An asparagine, a polar residue on a helix rich in leucines, is the landmark of this site on a HEPN family nuclease from Eubacteriales. Facing it is a 72-residue minibinder with three helices. Everything said here about binding, structures and outcomes alike, is computed rather than measured.

Target sequence: MEIKHFDKEFIERTKNIVQTQCKEDFEYDVTLLLNCMLGLVSLPTERTKAGQSLFKQECVNKLKNMGVIINSTDDDKTFRTVKNALSPMNIAPQNMDGVIDSIIIKDRRESSAPVHTELRFTVTQLKEFALFVADKHLERYANKITSKKK

Starting binder: SERDREDLFYAMLILYADYLKAMRKASRKGKDDKVADRIEAKFRKKFRKVLKKFGMSEEDVDRYVDLLLGNQ

Predicted starting complex, target first:
């Protein structure tokens, strides 16, 4: 791997995993997909407040448009829930006949506080969202290169 | 159990976040590819240890780690 281009190579490699990881013969494909999705969402590529706000809006709109179940009307909380899903006990797989078919991501102010936001993804929605985020990052990376070459 | 699966998800997410932080730090500091190789080797060992702790077979561990870290 060329370390100089890690962010771009990471995004491209991770997008390829999400696109090709669709066979049911791997028991841990949902865990891998979740690693990919959260790695992509947590990647800080925007430095400006305007760019960060646009990225948040695009992510929240995508979650709503694909039908992710969201128990909050607060877009900041919704976005934070996905971006900061590394908090302990915030991720719960949902099983049907021993197969993981959905993932619940929860957020709260602190470990002793009640859950304020809950997102429920199907596995298909996790894949679709991960690909969306990867493409938004690649779009922004391309724009950053274009600005430098100006 | 479902608790064990949640613990695996969390352990992998934290470890993956640490890996990404280390690689991005090396990239920003202009380190060479040998540094990147050392970081990947270090985290490959850590990923393997966590996955085996949760009962994953050697074959599945190899598959998971090779996909996640980009080595085939």
């Amino acid at each position: 791997m060329e370390i100089k281009h890690f962010d771009k190579e990471f995004i491209e490699r991770t997008k390829n995993i999400v696109q090709t990881q669709c066979k049911e013969d791997f028991e841990y494909d949902v865990t891998l997909l979740l690693n990919c999705m959260l790695g992509l969402v947590s990647l800080p590529t925007e430095r400006t407040k305007a760019g960060q706000s646009l990225f948040k809006q695009e992510c929240v709109n995508k979650l709503k448009n694909m039908g992710v179940i969201i128990n909050s009307t607060d877009d900041d909380k919704t976005f934070r829930t996905v971006k900061n899903a590394l908090s302990p006990m915030n991720i719960a797989p949902q099983n049907m006949d021993g197969v993981i078919d959905s993932i619940i991501i929860k957020d709260r102010r602190e470990s002793s506080a009640p859950v304020h936001t809950e997102l429920r993804f199907t596995v298909t929605q996790l894949k679709e969202f991960a690909l969306f985020v990867a493409d938004k990052h690649l779009e922004r990376y391309a724009n950053k290169i274009t600005s430098k070459k100006k | 159990s479902e608790r064990d699966r949640e613990d695996l998800f969390y352990a992998m997410l934290i470890l993956y976040a640490d890996y990404l932080k280390a690689m991005r730090k090396a990239s920003r500091k202009g380190k060479d590819d040998k540094v990147a190789d050392r970081i990947e080797a270090k985290f490959r060992k850590k990923f393997r240890k966590v996955l085996k702790k949760f009962g994953m077979s050697e074959e599945d561990v190899d598959r998971y780690v090779d996909l996640l870290l980009g080595n085939q």

The landmark is target N35. Each candidate adds mutations to the template, the leading binder at that point, and is compared with it.

## Candidate 1: D66N

What happens when D66N removes a charge from the binder's third helix, where D66 makes no lasting contact with the target?

Prediction: The mutation is harmless but brings no gain, so the template stays. N66 is just as uninvolved, which probably explains why the charge matters little.

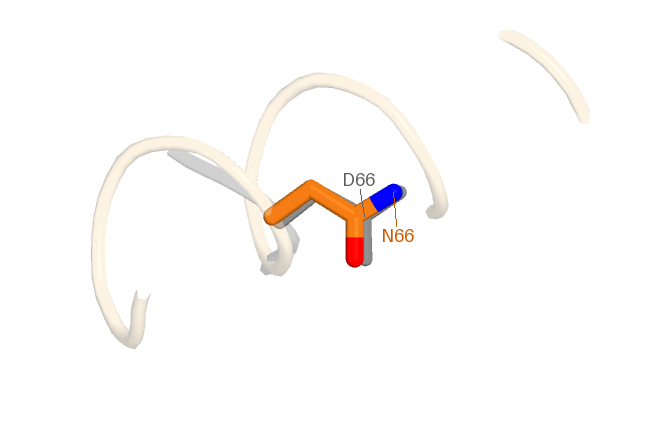
D66N, with no target residue near enough to draw; close-ups show old side chains in gray, new ones in orange and target residues in blue. Each close-up shows one of several predicted models, with close polar atoms joined by dashes; the text counts only contacts that most of the models share.

## Candidate 2: S27V

Binder S27, in the first helix, touches target I3 and hydrogen bonds to its backbone. What does S27V do?

Prediction: The modelled interface holds level, and the template stays. Valine gives up the hydrogen bond but lies against target I3 and F6, so nonpolar contact may offset the loss.

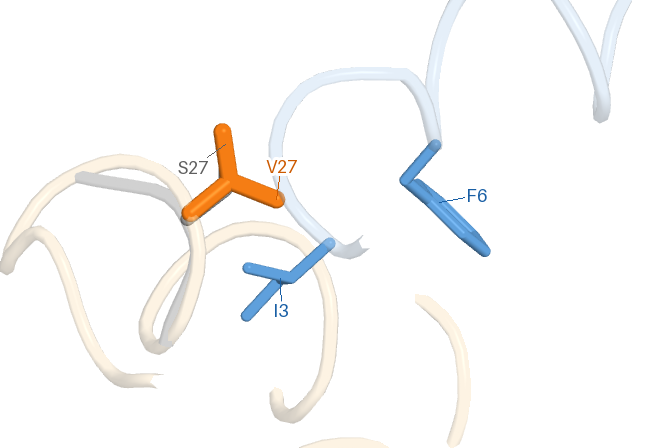
S27V beside target I3 and F6, with the old binder laid onto the new pose.

## Candidate 3: M23F+D32M+G70Q

Binder M23, in the first helix, meets target M1, I3 and F6, while loop residues D32 and G70 graze target I3 and R13, respectively. How does M23F+D32M+G70Q fare?

Prediction: The modelled interface deteriorates, and the set is dropped. Binder M32 reaches target F6 and binder Q70 meets target R13, but binder F23 keeps only target F6. A rigid ring may follow this surface less well than methionine, though no mutation is tested alone.

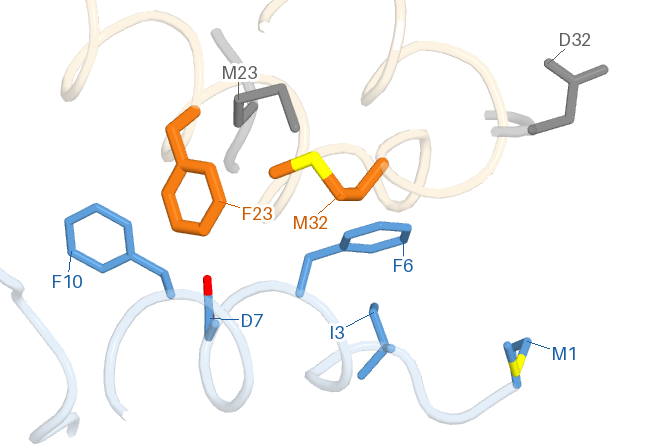
M23F and D32M with target M1, I3, F6, D7 and F10.

## Candidate 4: M12N

Binder M12, in the first helix, only brushes target N35. What follows from M12N?

Prediction: Affinity is predicted to rise, and this candidate becomes the template. Binder N12 hydrogen bonds to target N35, and binder L68 now rests against that residue too. An amide can both donate and accept hydrogen bonds, so it likely suits N35 better than methionine does. The gain comes even though binder Y19 and L69 lose their hydrogen bonds to target R13.

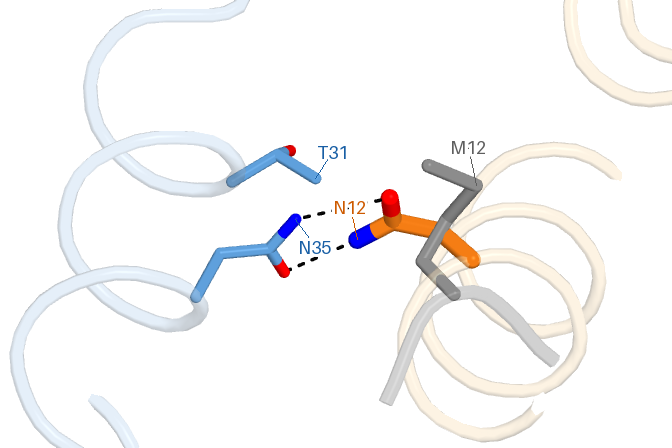
M12N beside target T31 and N35.

## Candidate 5: L20K+K31I+D33M

Binder L20, in the first helix, lies against target F6 and F10. Binder K31 skims target I3 from a loop, and binder D33, in the second helix, hydrogen bonds to the I3 backbone. What comes of L20K+K31I+D33M?

Prediction: The set is predicted to destabilize the complex severely and is discarded. Binder K20 keeps target F10 and hydrogen bonds to target S42 and the G39 backbone, but leaves F6. Binder I31 remains peripheral, and M33 touches target I3 without the hydrogen bond. Either that loss or a charge beside aromatic rings could be responsible.

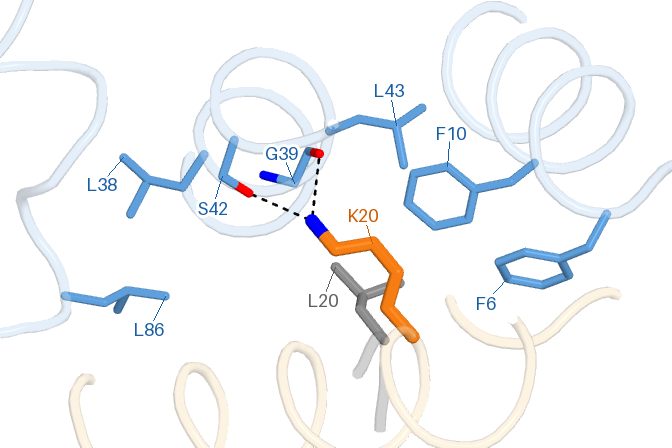
L20K among target F6, F10, L38, G39, S42, L43 and L86.

## Candidate 6: E2K

Near the start of the binder's first helix, E2 hydrogen bonds to target N95. Does reversing its charge with E2K matter?

Prediction: Modelled affinity hardly moves, leaving the template in place. Binder K2 finds no lasting partner, which suggests that the bond to target N95 contributes little.

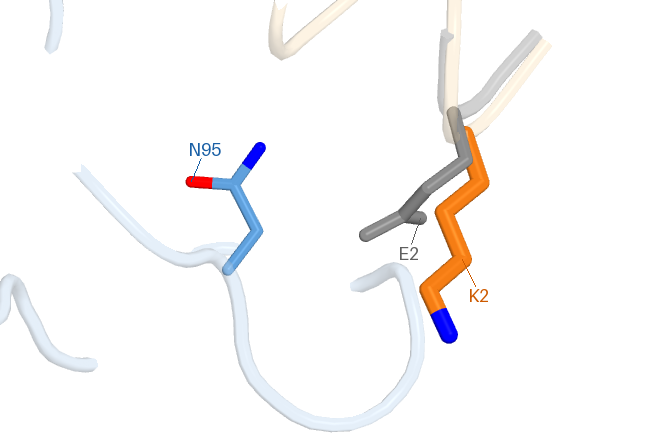
E2K with target N95.

## Candidate 7: F9L+K31E+D32S

Binder F9, in the first helix, sits against target T31, L34 and P93, while binder loop residues K31 and D32 graze target I3. What is the effect of F9L+K31E+D32S?

Prediction: The modelled interface improves, and all three mutations join N12 in the new template. Binder L9 keeps target L34 and P93 but leaves T31, and binder E31 and S32 still only skim target I3. Leucine may fit more comfortably, or the loop may benefit. The contacts offer no clear explanation, and the credit belongs to the set.

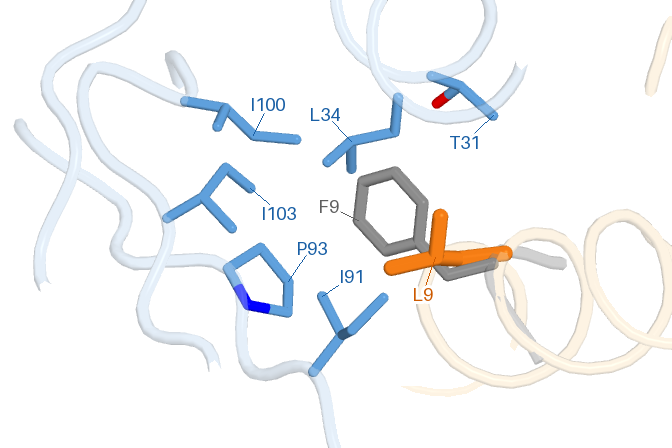
F9L among target T31, L34, I91, P93, I100 and I103.

## Candidate 8: L13I+Y16M+L20F

Along the binder's first helix, L13 touches target N35, L38 and L86, binder Y16 touches target N35, and binder L20 meets target F6 and F10. How does the complex respond to L13I+Y16M+L20F?

Prediction: Computed affinity falls sharply, so the template stands. Binder I13 shifts toward target L86, S87 and I91, binder M16 adds target F10, and binder F20 adds target G39 and L43. Meanwhile, binder Y64 loses its hydrogen bonds to the target backbone at T31 and L32. Reshaping this face may unseat the third helix.

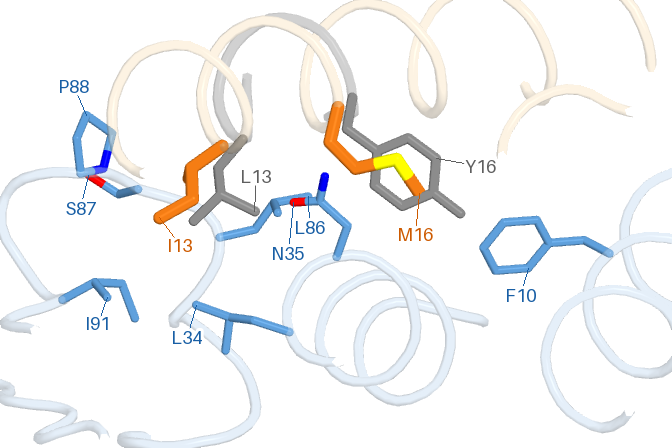
L13I and Y16M with target F10, L34, N35, L86, S87, P88 and I91.

## Candidate 9: L20I

What does L20I do by itself, given that binder L20 rests on target F6 and F10?

Prediction: The swap is predicted to be harmless, without displacing the template. Binder I20 keeps target F10 and trades F6 for G39, while binder Y19 picks up target F6. A nonpolar side chain of the same size seems to serve equally well.

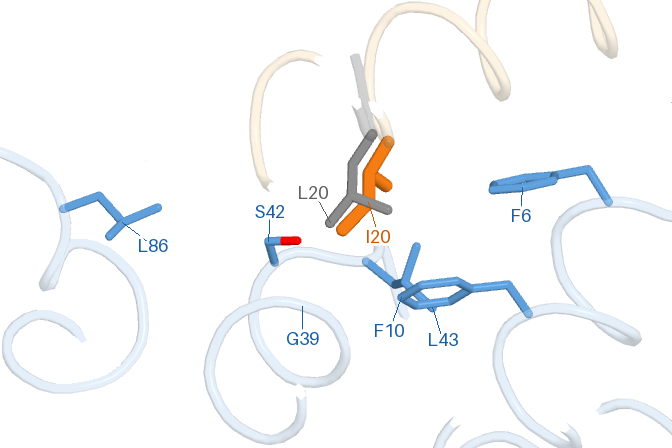
L20I among target F6, F10, G39, S42, L43 and L86.

## Candidate 10: R5K

In the template, binder R5 of the first helix lightly touches target G98 and I100. What changes with R5K?

Prediction: Little changes in the modelled interface, and the template is kept. Binder K5 grazes target E27 and G98, preserving a positive charge at what appears to be the rim of the site.

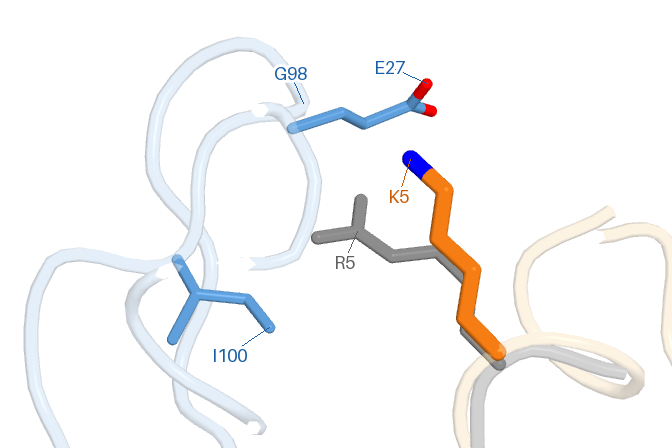
R5K near target E27, G98 and I100.

## Candidate 11: Q72N

The binder's terminal Q72 leans on target M1. What happens when Q72N shortens it?

Prediction: Expected affinity is about the same, and Q72 is retained. Binder N72 has no persistent partner, so this contact between chain ends is probably dispensable.

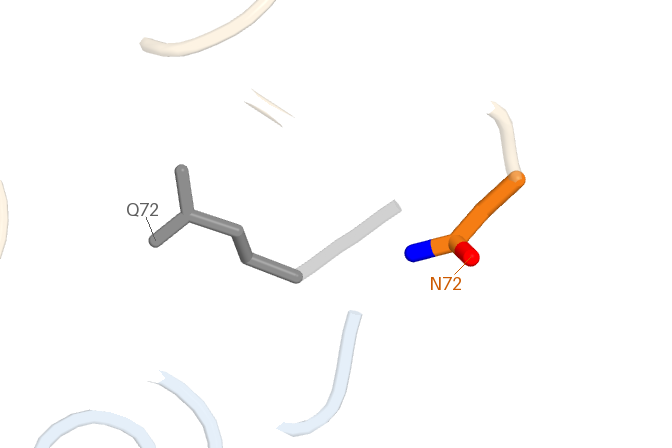
Q72N, with the old binder laid onto the new pose and no target residue near enough to draw.

## Candidate 12: L13F+L20E+S27H

Binder L13 contacts target N35, L38 and L86, binder L20 contacts target F6 and F10, and binder S27 hydrogen bonds to the backbone of target I3. Where does L13F+L20E+S27H lead?

Prediction: The combination is predicted to be harmful and is set aside. Binder F13 spreads onto target T31, L34 and I91, and binder H27 keeps the hydrogen bond while adding target K4. Binder E20 lies against target F10 and L43, away from F6. A carboxylate in such oily surroundings may be costly, or the larger ring may crowd its neighbours.

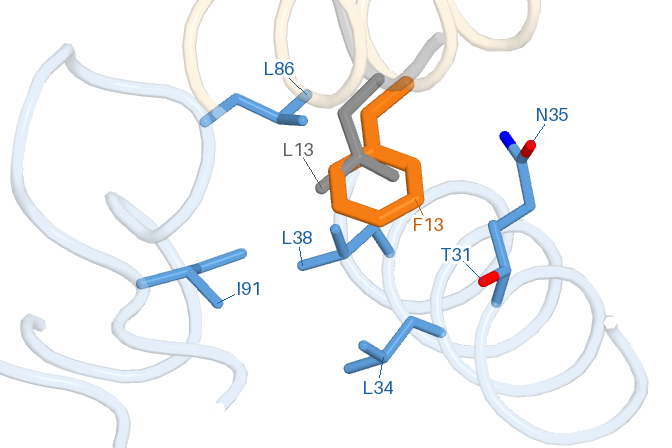
L13F among target T31, L34, N35, L38, L86 and I91.

## Candidate 13: S27P+M56F+Y64N

Binder S27 bonds to the backbone of target I3, and binder loop residue M56 touches target Y28. Binder Y64, in the third helix, nestles among target F26, Y28, T31 and L32, hydrogen bonding to N35 and the T31 and L32 backbone. What results from S27P+M56F+Y64N?

Prediction: The modelled interface deteriorates drastically, and the template stays. No reliable binding arrangement emerges, so new contacts cannot be read. Asparagine cannot fill the tyrosine's space, and proline tends to disrupt helices. Both are plausible causes, but neither is isolated.

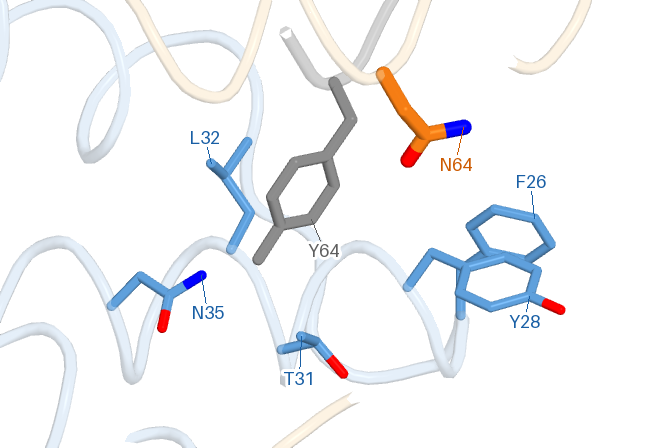
Y64N with target F26, Y28, T31, L32 and N35.

## Candidate 14: M56Y

Binder M56 rests against target Y28. How does M56Y fare alone?

Prediction: It is predicted to destabilize the complex and is not kept. Binder Y56 still meets target Y28, but binder D60 leaves target F26 and binder A17 leaves target L86. The bulkier, stiffer ring may nudge the binder out of position.

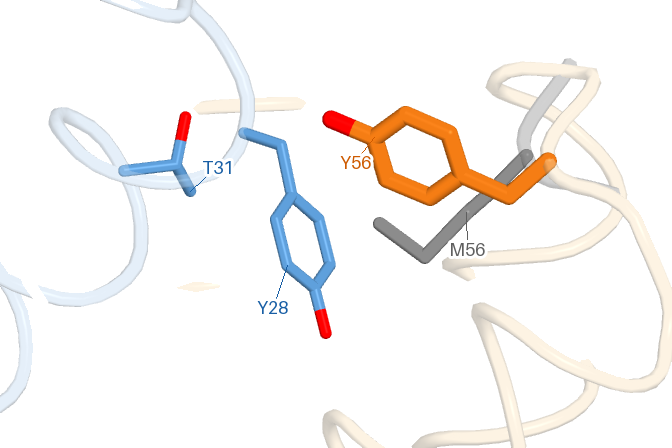
M56Y beside target Y28 and T31.

## Candidate 15: L20M+D33R+M56V

Binder L20 touches target F6 and F10, binder D33 bonds to the backbone of target I3, and binder M56 meets target Y28. What does L20M+D33R+M56V bring?

Prediction: A steep fall in predicted affinity leaves the template unchanged. Binder M20 trades target F6 for G39 and L43, binder V56 keeps target Y28, and binder R33 has no stable contact. Binder L13 also loses target L38 and L86. Arginine cannot take over aspartate's role as a hydrogen bond acceptor, which may be part of the cost.

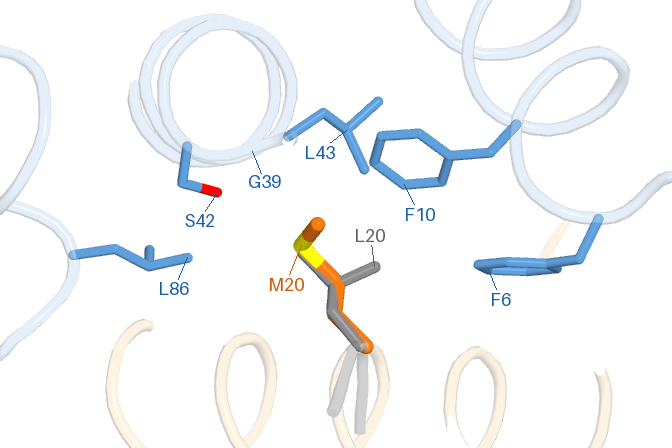
L20M among target F6, F10, G39, S42, L43 and L86.

## Candidate 16: N12M+D33N+K34S

Binder N12 hydrogen bonds to target N35, and binder D33 to the backbone of target I3. Binder K34, in the second helix, has no regular partner. What follows from N12M+D33N+K34S?

Prediction: The set is predicted to be harmful, so it is dropped. Binder N33 keeps its hydrogen bond, and S34 stays out of contact. Binder M12 touches target T31 and bonds to N35 only through its own backbone. Losing the side-chain amide is a likely contributor, since M12N alone was predicted to help.

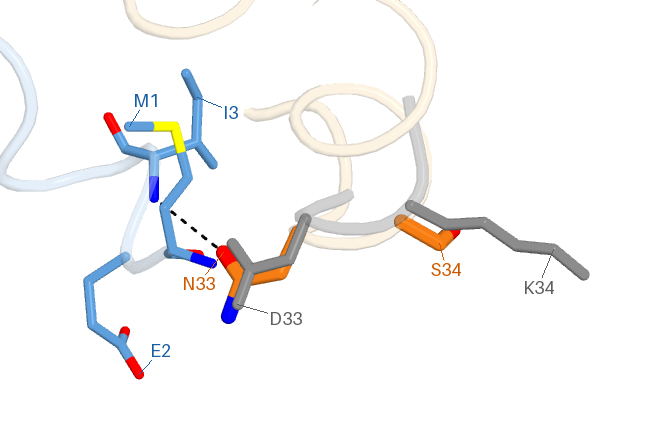
D33N and K34S with target M1, E2 and I3.

## Candidate 17: L69K

Binder L69, in the third helix, just brushes target R13. What does L69K do?

Prediction: The modelled interface deteriorates, and leucine stays. Binder K69 likewise only grazes target R13, so the contacts do not explain the decline. Repulsion between the positive charges is one possibility.

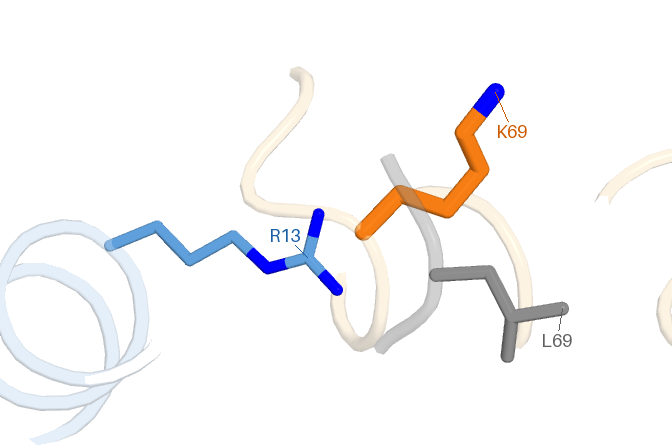
L69K near target R13.

## Candidate 18: E2S

Binder E2 hydrogen bonds to target N95. What happens with E2S?

Prediction: The mutation is predicted to be harmless, with no advantage over the template. Binder S2 drops that bond and skims target E27, while binder R3 gains a salt bridge and a backbone hydrogen bond with E27. As with E2K, the link to target N95 looks optional.

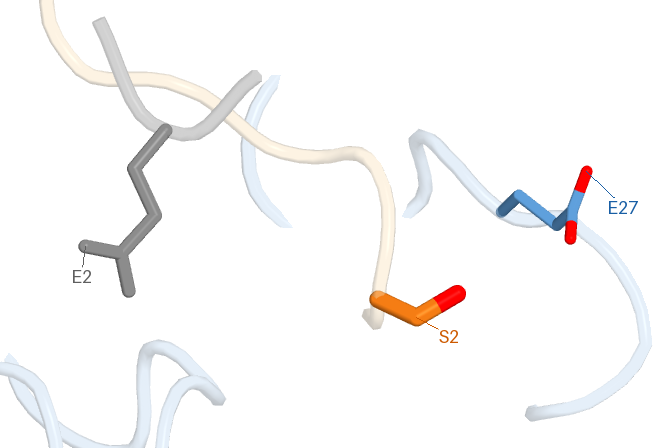
E2S near target E27, with the old binder laid onto the new pose.

## Candidate 19: L13F+Y19D+D33Y

Binder L13 meets target N35, L38 and L86, binder Y19 grazes target F6 and R13, and binder D33 bonds to the backbone of target I3. How does L13F+Y19D+D33Y fare?

Prediction: Computed affinity falls steeply, and the set is discarded. The binder shifts on the target. Binder F13 adds target L34, but binder D19 has no lasting contact and Y33 merely brushes target I3. Binder Y64 loses its bonds to the target backbone. Extra bulk and the missing aspartate at position 33 may both contribute.

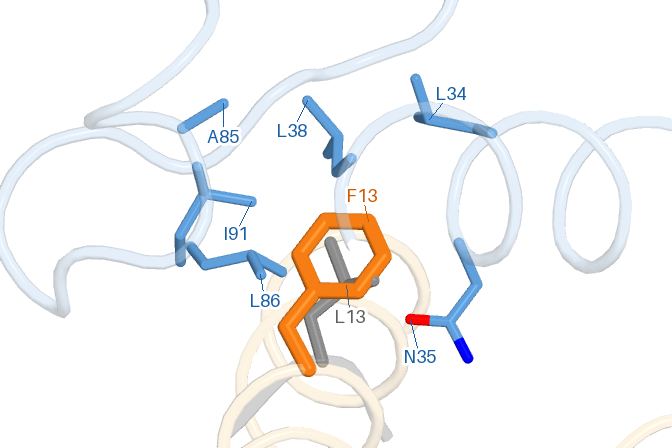
L13F among target L34, N35, L38, A85, L86 and I91.

## What the target wants

The best design is candidate 7, carrying F9L+M12N+K31E+D32S. Its modelled interface is confidently placed and greatly improved over the start.

Final binder: SERDREDLLYANLILYADYLKAMRKASRKGESDKVADRIEAKFRKKFRKVLKKFGMSEEDVDRYVDLLLGNQ

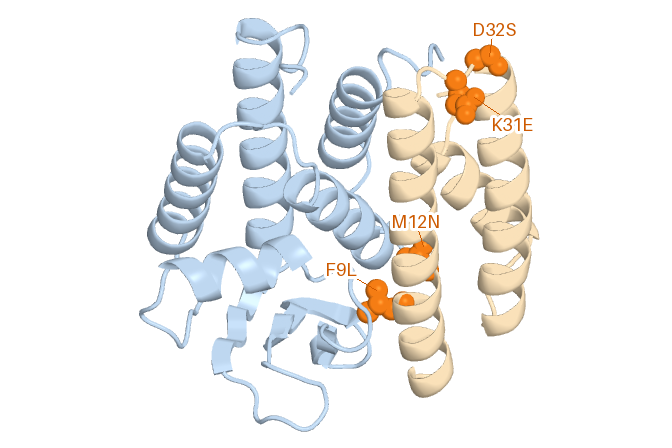
The final complex, with the target pale blue, the binder pale orange and side chains that differ from the start as orange spheres.

The predictions favor a polar partner for target N35, surrounded by nonpolar contacts. Asparagine at binder position 12 is the only gain traced to a single mutation. Binder Y64 also bonds to N35 while lying among target F26, Y28, T31 and L32, and looks like an anchor, though it is never changed alone.

Along the binder's first helix, the models favor medium-sized nonpolar side chains: L9 against target L34 and P93, L13 against target L38 and L86, leucine or isoleucine at 20 against target F10, and M23 against target I3 and F6. They also favor a small hydrogen bond acceptor at binder position 33 for the backbone of target I3. Every candidate that loses this bond fares far worse, although each carries other mutations.

Binder positions 2, 5, 27, 66 and 72 tolerate the single mutations tried. The predictions argue against tyrosine at 56 and lysine at 69 and, less certainly, against charge at 20, proline at 27 and aromatic rings at 13, 20 or 23. On this target, broader contact by one side chain does not by itself mean higher predicted affinity.